# Side-chain substitutions in a minibinder designed against RuvC

The target is RuvC, a bacterial crossover junction endodeoxyribonuclease that cleaves Holliday junctions. The site is a largely hydrophobic helical surface with a few polar residues and an adjoining loop. All structures and binding effects described here are computed, not measured.

Target sequence: MPNSRLILGIDPGTALVGWGVVCQQGNKLSLRAVGCIKNTPQMPQSERLLRIYEQTTKILAEYKPDVAAVEKLFFTKNITTGMSVSQARGVILLTLIQSGIKLAEYGPEQVKLSVCGYGRADKKQVQTMVKRLLGLKEIVKPDDAADALATAICHAQSSILDRVKIKKKN

Starting minibinder: QYPGFTPEVAYDLFAARVRSALRDGLSDEERLFIAGVGEGFKLAYYWANPRLKEEDPELARRFDELLAEVKRRVAELAQ

Predicted structure:
């Protein structure tokens, strides 16, 4: 579609990798797809990572997004959870590089500010605004999928601001 | 379909990122997180390039050594 682009959001959580594809046409945002890669705690880590690799590769091949938006990692004090998330992120980063897809990273306060207008918005406020901005009938579940969409929306709004800033300077 | 980076370019980009992240000023938790990112990246790299050890054993060795260095460094800091 001319004048549109696809933004993939990815949220590599502890048990789930949330993902969502947002279509941007000018100022209009719409949902193209959303889902999760589900991994259980009983699943061996190598199996979880291979599944993330295969599923992410399928998503990238199907939607061919113009950019992938990922939340910047702020390390938690839970070392076990941090290691699991960091390994999944490494797998996802490789798949993006392999597919030639650009990566954009956003801080958690930046995502909240872009989506809700307030950097300390709570999770429920973010989920409500994701629903509203994408014109959805229901709150996106699970939370990891909603978070992935929030990051994609943040990219969409940040790229609009960058274009305006460039024009003002020149 | 446009191809991604070659195996050597992917290594170079990753190695630069890892070496930068091992500089002073990062917490032990941040360094451990980066080691985990490295492990995931390497696994996916071998899944994307299953014949790497046969076709470019030197590059495969460099990946393995880089991750071993990261793990050793993180272990030293955790003491």
């Amino acid at each position: 579609m001319p004048n549109s682009r696809l933004i993939l959001g990815i949220d590599p959580g502890t048990a789930l990798v949330g993902w969502g594809v947002v279509c941007q046409q000018g100022n209009k945002l719409s949902l193209r797809a959303v889902g999760c890669i589900k991994n259980t705690p009983q699943m061996p880590q190598s199996e979880r990572l291979l599944r993330i690799y295969e599923q992410t590769t399928k998503i990238l091949a199907e939607y061919k997004p113009d950019v992938a938006a990922v939340e910047k990692l702020f390390f938690t004090k839970n070392i076990t959870t941090g290691m699991s998330v960091s390994q999944a992120r490494g797998v996802i980063l490789l798949t993006l590089i392999q597919s030639g897809i650009k990566l954009a990273e956003y801080g958690p306060e930046q995502v909240k500010l872009s989506v809700c207008g307030y950097g300390r918005a709570d999770k429920k406020q973010v989920q409500t605004m994701v629903k509203r901005l994408l014109g959805l009938k229901e709150i996106v579940k699970p939370d990891d999928a909603a978070d992935a969409l929030a990051t994609a929306i943040c990219h969409a709004q940040s790229s609009i601001l960058d274009r305006v800033k460039i024009k003002k300077k020149n | 379909q446009y191809p991604g980076f070659t195996p050597e370019v992917a290594y170079d980009l990753f190695a630069a990122r890892v070496r930068s992240a091992l500089r002073d000023g990062l917490s032990d938790e941040e360094r451990l997180f980066i080691a985990g990112v490295g492990e995931g990246f390497k696994l996916a790299y071998y899944w994307a390039n299953p014949r790497l050890k046969e076709e470019d054993p030197e590059l495969a060795r460099r990946f393995d050594e880089l991750l071993a260095e990261v793990k050793r460094r993180v272990a030293e800091l955790a003491q």

The 79-residue binder engages RuvC mainly through its helix 2. Each mutant is made from, and compared with, the incumbent, the best design so far. Residues belong to the binder unless assigned to the target.

## 1. G36A and Y45F

In helix 2, Gly36 grazes target Met83, Ser86 and Gln87, while Tyr45 rests on target Leu94. The mutant ranks higher and becomes the incumbent.

Ala36 packs against target Met83, and Phe45 retains target Leu94. Elsewhere, Tyr2, Leu13 and Arg17 gain contacts, while Val37 loses a backbone hydrogen bond to target Ser86. The added methyl may improve packing and steady the helix, although neither substitution is tested alone.

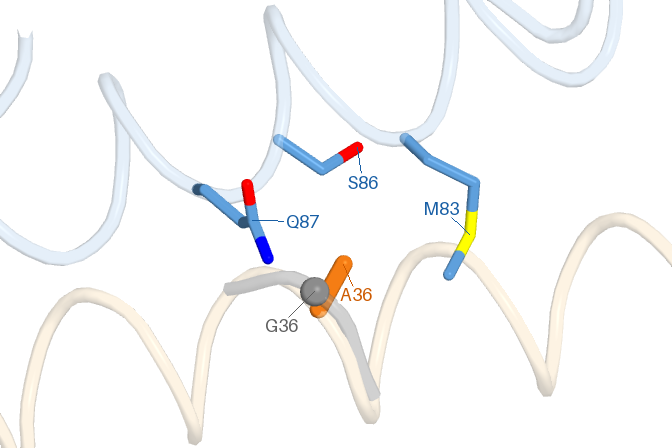
G36A beside target Met83, Ser86 and Gln87, with the old residue gray, the new side chain orange and target residues blue. Throughout, dashed lines are the polar contacts of just the one model drawn; the text counts only contacts that most of the models share.

## 2. F33Y and A48L

Phe33 lies among target Leu73, Phe75, Ile79, Gly82 and Met83. Farther along helix 2, Ala48 brushes target Tyr53, Leu94 and Gln98. The pair ranks far lower, with no reliable model of the complex. A buried hydroxyl or crowding by leucine could be responsible.

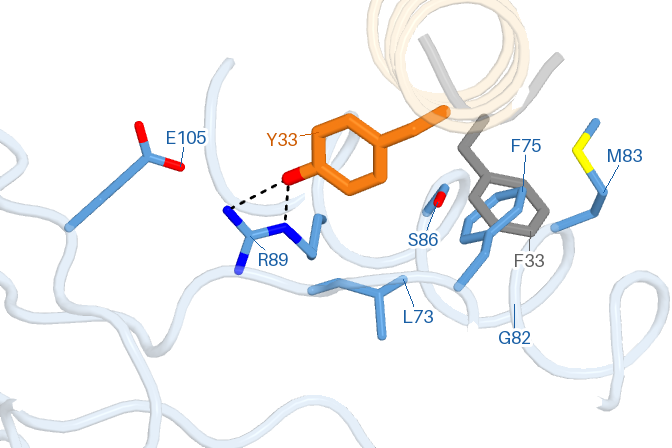
F33Y with target Leu73, Phe75, Gly82 and Met83.

## 3. G40S and A44M

Gly40 skims target Gln87, Gly90 and Val91, and Ala44, one turn along helix 2, meets target Tyr53, Val91 and Leu94. The change is predicted to be strongly deleterious. The binder's placement becomes uncertain, perhaps because larger side chains hold the helices apart.

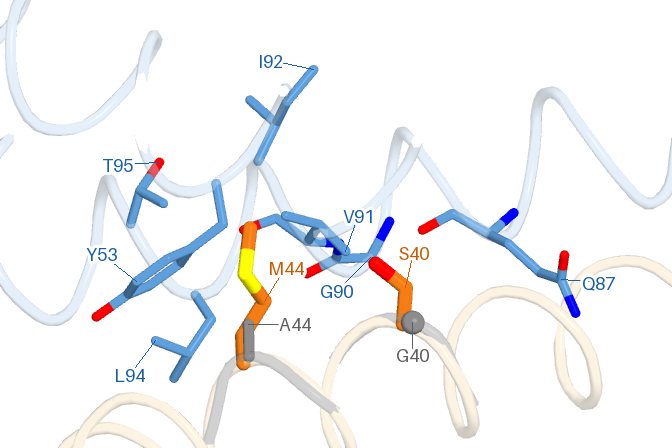
A44M and G40S, overlaid on the incumbent's pose, near target Tyr53, Gly90 and Val91.

## 4. W47I and E55T

Trp47 in helix 2 covers target Leu49, Leu50 and Tyr53, whereas loop residue Glu55 has no stable partner. This mutant comes out far behind in the prediction and lacks a dependable pose. Isoleucine probably cannot span the patch covered by the indole ring.

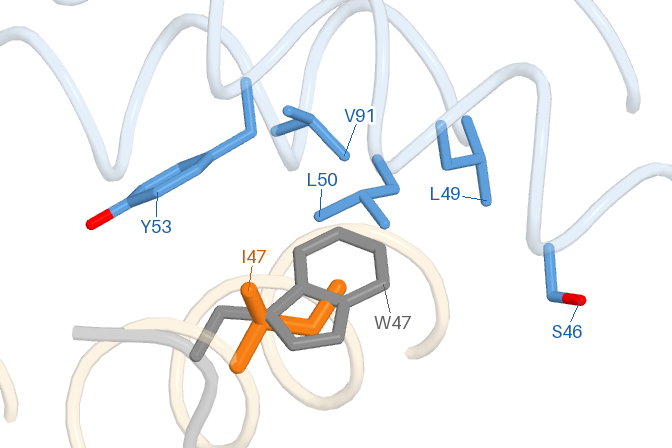
W47I facing target Leu49, Leu50 and Tyr53.

## 5. A10I and E30R

Ala10 in helix 1 lightly contacts target Leu94 and Ile97, and Glu30 in helix 2 leans on target Phe75. The mutant ranks much lower. No clear interface emerges to distinguish crowding by isoleucine from an effect of the charge reversal.

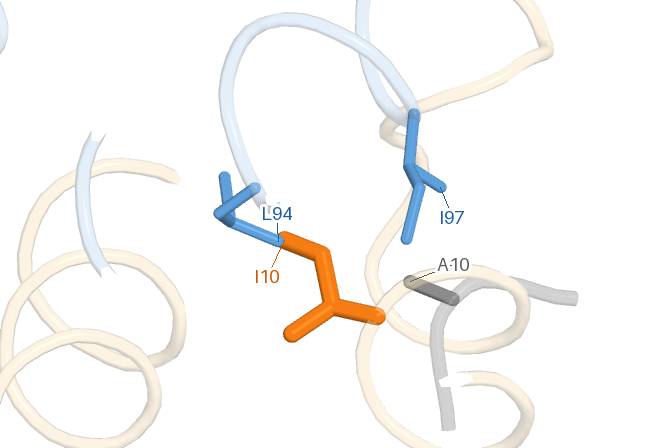
A10I, overlaid on the incumbent's pose, near target Leu94 and Ile97.

## 6. E29R and W47F

Glu29 in helix 2 touches target Ile79, and Trp47 lies across target Leu49, Leu50 and Tyr53. The predicted effect is strongly deleterious, leaving the pose unresolved. A smaller aromatic ring may cover too little surface, though the new positive charge could also contribute.

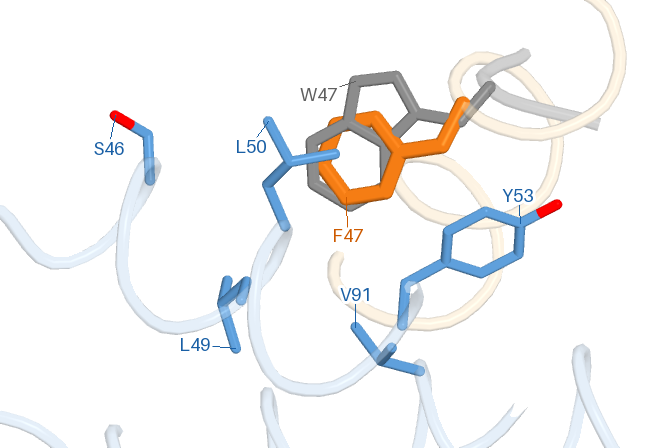
W47F with target Leu49, Leu50 and Tyr53.

## 7. F5W, F33L, V37A and F41L

Loop residue Phe5 contacts target Ile97 and Gln98. In helix 2, Phe33 occupies the patch around target Phe75, Val37 meets target Ser86, and Phe41 covers target Gly90, Leu93, Leu94 and Ile97. The combination ranks far lower and cannot be placed reliably. Shrinking three helix 2 side chains plausibly removes too much packing.

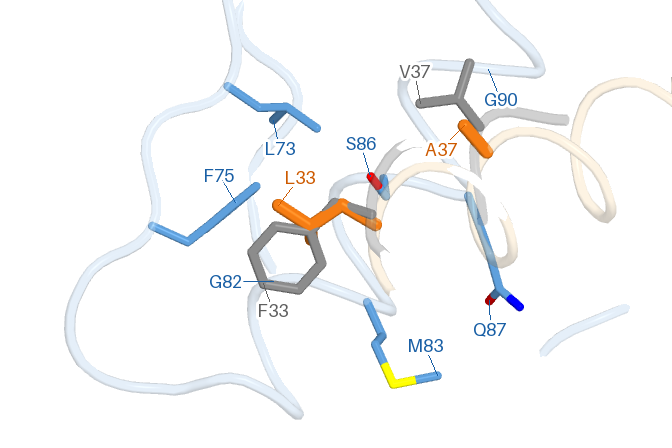
F33L and V37A near target Phe75, Met83 and Ser86.

## 8. R17T and F41R

Arg17 in helix 1 touches target Leu93 and forms a salt bridge with target Glu105. Phe41 sits over target Gly90 and its hydrophobic neighbors. In the prediction, the mutant falls far behind, without a settled pose. Burying a charge at position 41 is a likely cost.

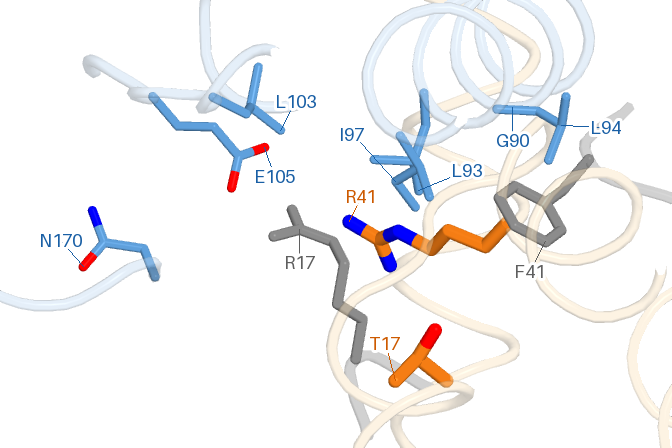
F41R and R17T, overlaid on the incumbent's pose, with target Leu93, Leu94 and Glu105.

## 9. V37T and F41K

Val37 rests against target Ser86, and Phe41 against target Gly90, Leu93, Leu94 and Ile97. These substitutions rank much lower, yielding no trustworthy complex. The charged tip of lysine probably suits this nonpolar patch poorly.

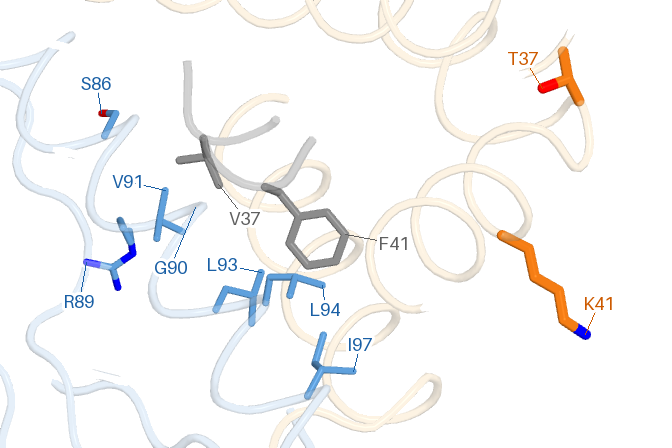
F41K and V37T, overlaid on the incumbent's pose, near target Ser86, Gly90 and Leu94.

## 10. Y2I, A10L, R17L and E39Y

Loop residue Tyr2 contacts target Ser99 and Gly100, Ala10 grazes target Leu94 and Ile97, and Arg17 pairs with target Glu105. Glu39 in helix 2 hydrogen-bonds to target Gln87. The set is predicted to be highly deleterious, and its pose is uncertain. Losing that hydrogen bond or crowding position 10 may matter, but the causes cannot be separated.

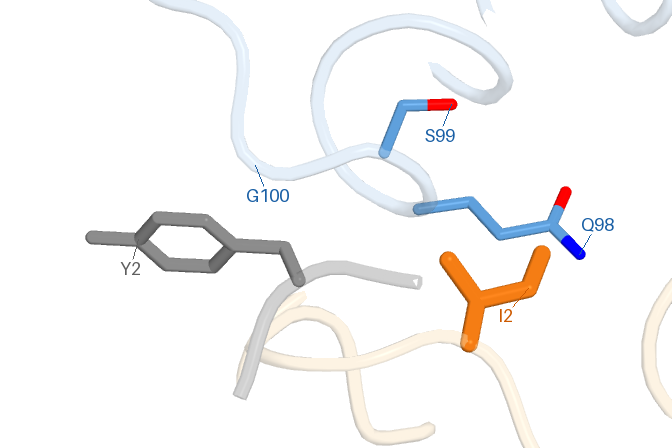
Y2I, overlaid on the incumbent's pose, beside target Gln98, Ser99 and Gly100.

## 11. E39T and A44I

Glu39 reaches target Gln87, while Ala44 fits against target Tyr53, Val91 and Leu94. The mutant ranks far below the incumbent, with no well-defined interface. Threonine may be too short for the hydrogen bond, and isoleucine too bulky for the space.

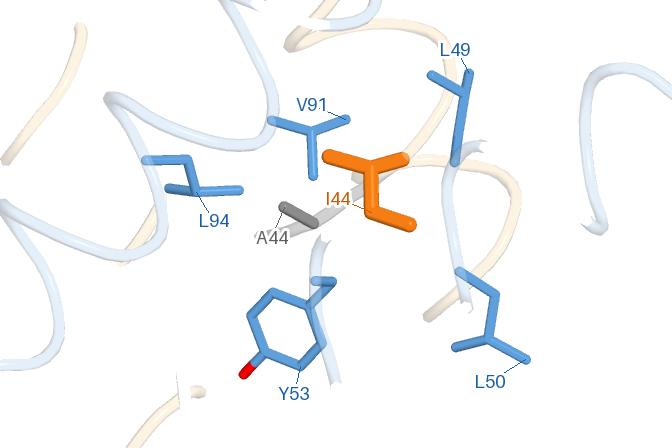
A44I among target Tyr53, Val91 and Leu94.

## 12. F33L and F41E

Phe33 and Phe41 occupy the hydrophobic patches around target Phe75 and Leu94, respectively. Replacing both puts the design far behind in the prediction and leaves its placement unclear. Lost ring surface and a buried carboxylate are plausible reasons.

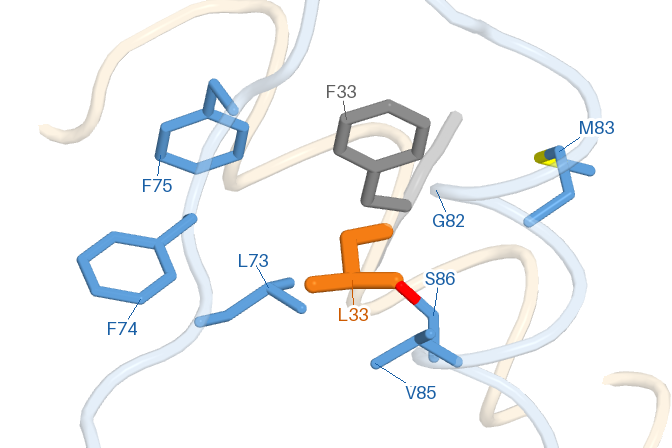
F33L, overlaid on the incumbent's pose, with target Leu73, Phe75 and Met83.

## 13. L13F and W47L

Leu13 in helix 1 contacts target Ile97, and Trp47 spans target Leu49, Leu50 and Tyr53. The pair ranks far lower, without a credible pose. Isoleucine, phenylalanine and leucine at position 47 all accompany large setbacks, suggesting a need for the broad indole, although none is tested alone.

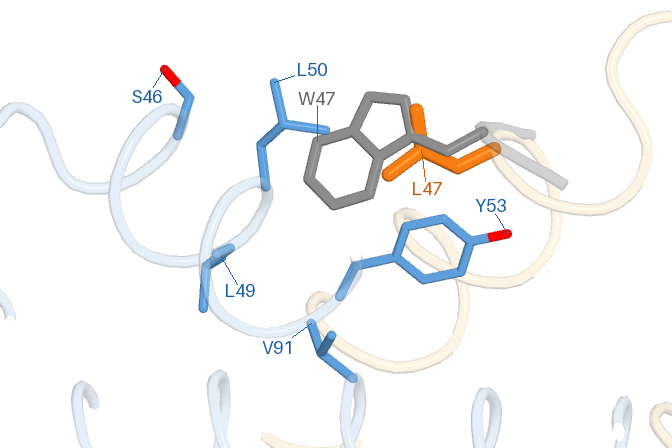
W47L opposite target Leu49, Leu50 and Tyr53.

## 14. F5L and A10K

Phe5 lies against target Ile97 and Gln98, with Ala10 just reaching target Leu94 and Ile97. A strongly deleterious effect is predicted, and the new contacts cannot be assigned. Leucine may pack less fully than the ring, while lysine brings charge toward a nonpolar surface.

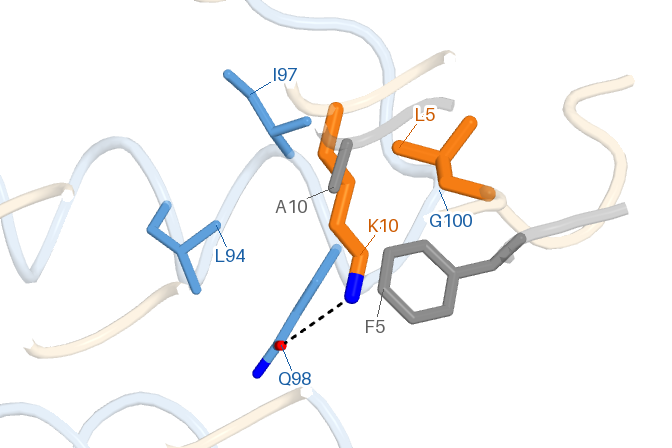
F5L and A10K near target Leu94, Ile97 and Gln98.

## 15. L32I and F41L

Leu32 in helix 2 touches target Met83, and Phe41 covers the patch around target Gly90. This mutant ranks much lower and has no reliable pose. Hydrophobicity alone may be insufficient at position 41, though branching near the backbone at position 32 could also interfere.

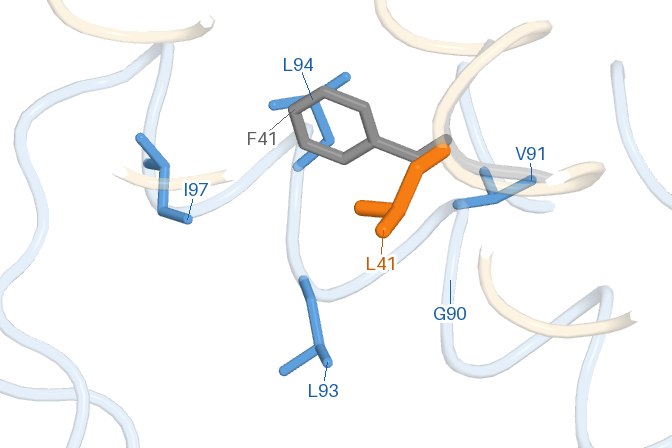
F41L with target Gly90, Leu93, Leu94 and Ile97.

## 16. E29Q and V37E

Glu29 contacts target Ile79, and Val37 contacts target Ser86. The mutant comes out far ahead in the prediction and becomes the incumbent.

Gln29 keeps target Ile79. Glu37 retains target Ser86, reaches target Leu93 and forms a salt bridge with target Arg89. This charge pairing likely helps, although E29Q may share the credit. Elsewhere, Arg17 now lies near the like charge of target Arg89, Phe41 loses target Ile97, and Ala44 loses target Tyr53.

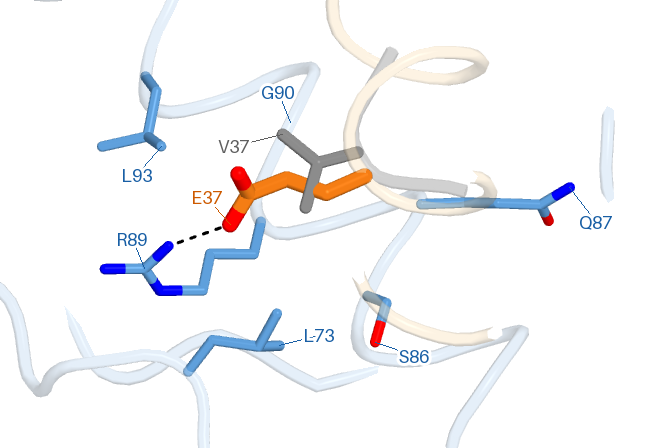
V37E with target Ser86, Arg89 and Leu93.

## 17. L13Y, R17I, F45I and R51N

Leu13 touches target Ile97, and Phe45 touches target Leu94. Arg17 pairs with target Glu105 but sits near target Arg89, while loop residue Arg51 has no lasting contact. The combination is predicted to be beneficial and is carried forward.

Tyr13 and Ile45 keep their predecessors' partners, and neither Ile17 nor Asn51 steadily contacts RuvC. Tyr2 gains a backbone hydrogen bond to target Gln98, and Phe41 regains target Ile97. Relieving repulsion at position 17 may outweigh the lost salt bridge, but no substitution is isolated.

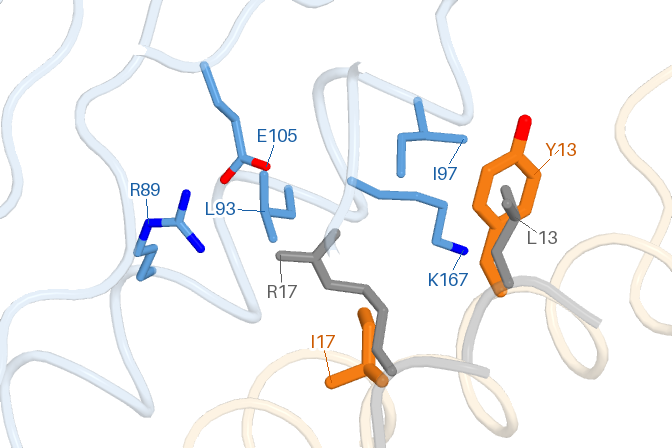
R17I and L13Y near target Arg89, Ile97 and Glu105.

## 18. F5T and A44V

Phe5 rests on target Leu94, Ile97 and Gln98, and Ala44 on target Tyr53, Val91 and Leu94. The mutant ranks far lower. Thr5 only brushes the target, Val44 keeps the same neighbors, and Tyr2 loses its backbone hydrogen bond. Removing the ring probably loosens the N-terminal loop, though valine may also crowd its site.

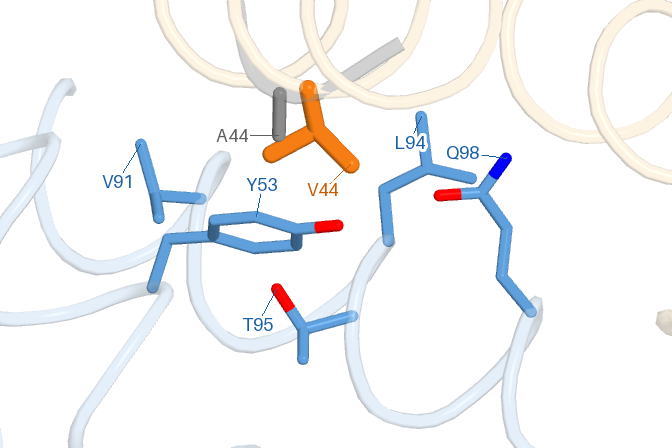
A44V beside target Tyr53, Val91 and Leu94.

## The best design and what the predictions favor

Mutant 17 is the best overall and ranks far higher than the start. It carries L13Y, R17I, E29Q, G36A, V37E, Y45I and R51N.

Final sequence: QYPGFTPEVAYDYFAAIVRSALRDGLSDQERLFIAAEGEGFKLAIYWANPNLKEEDPELARRFDELLAEVKRRVAELAQ

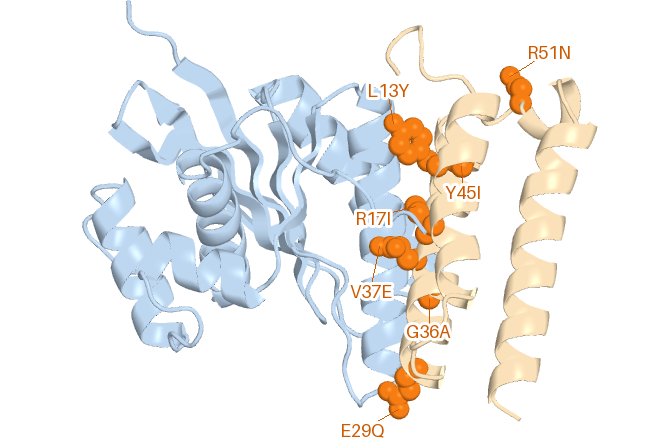
The final complex, with the target pale blue, the binder pale orange and side chains that differ from the start as orange spheres.

Because substitutions always come in groups, preferences at single positions remain inferences. The predictions favor an aromatic face on helix 2: Phe33 against target Phe75, Ile79 and Met83, Phe41 over target Gly90, Leu93 and Leu94, and Trp47 across target Leu49, Leu50 and Tyr53. Phe5 extends this packing to target Ile97. Between the rings they favor small residues, namely Ala36, Gly40 and Ala44, while position 45 accepts either phenylalanine or isoleucine.

The favored polar contacts are Glu37 with target Arg89 and Glu39 with target Gln87, and the salt bridge from position 17 appears dispensable. The predictions argue against shrinking the rings at positions 5, 33, 41 and 47, placing charge at position 41, or adding bulk at positions 10, 40 and 44.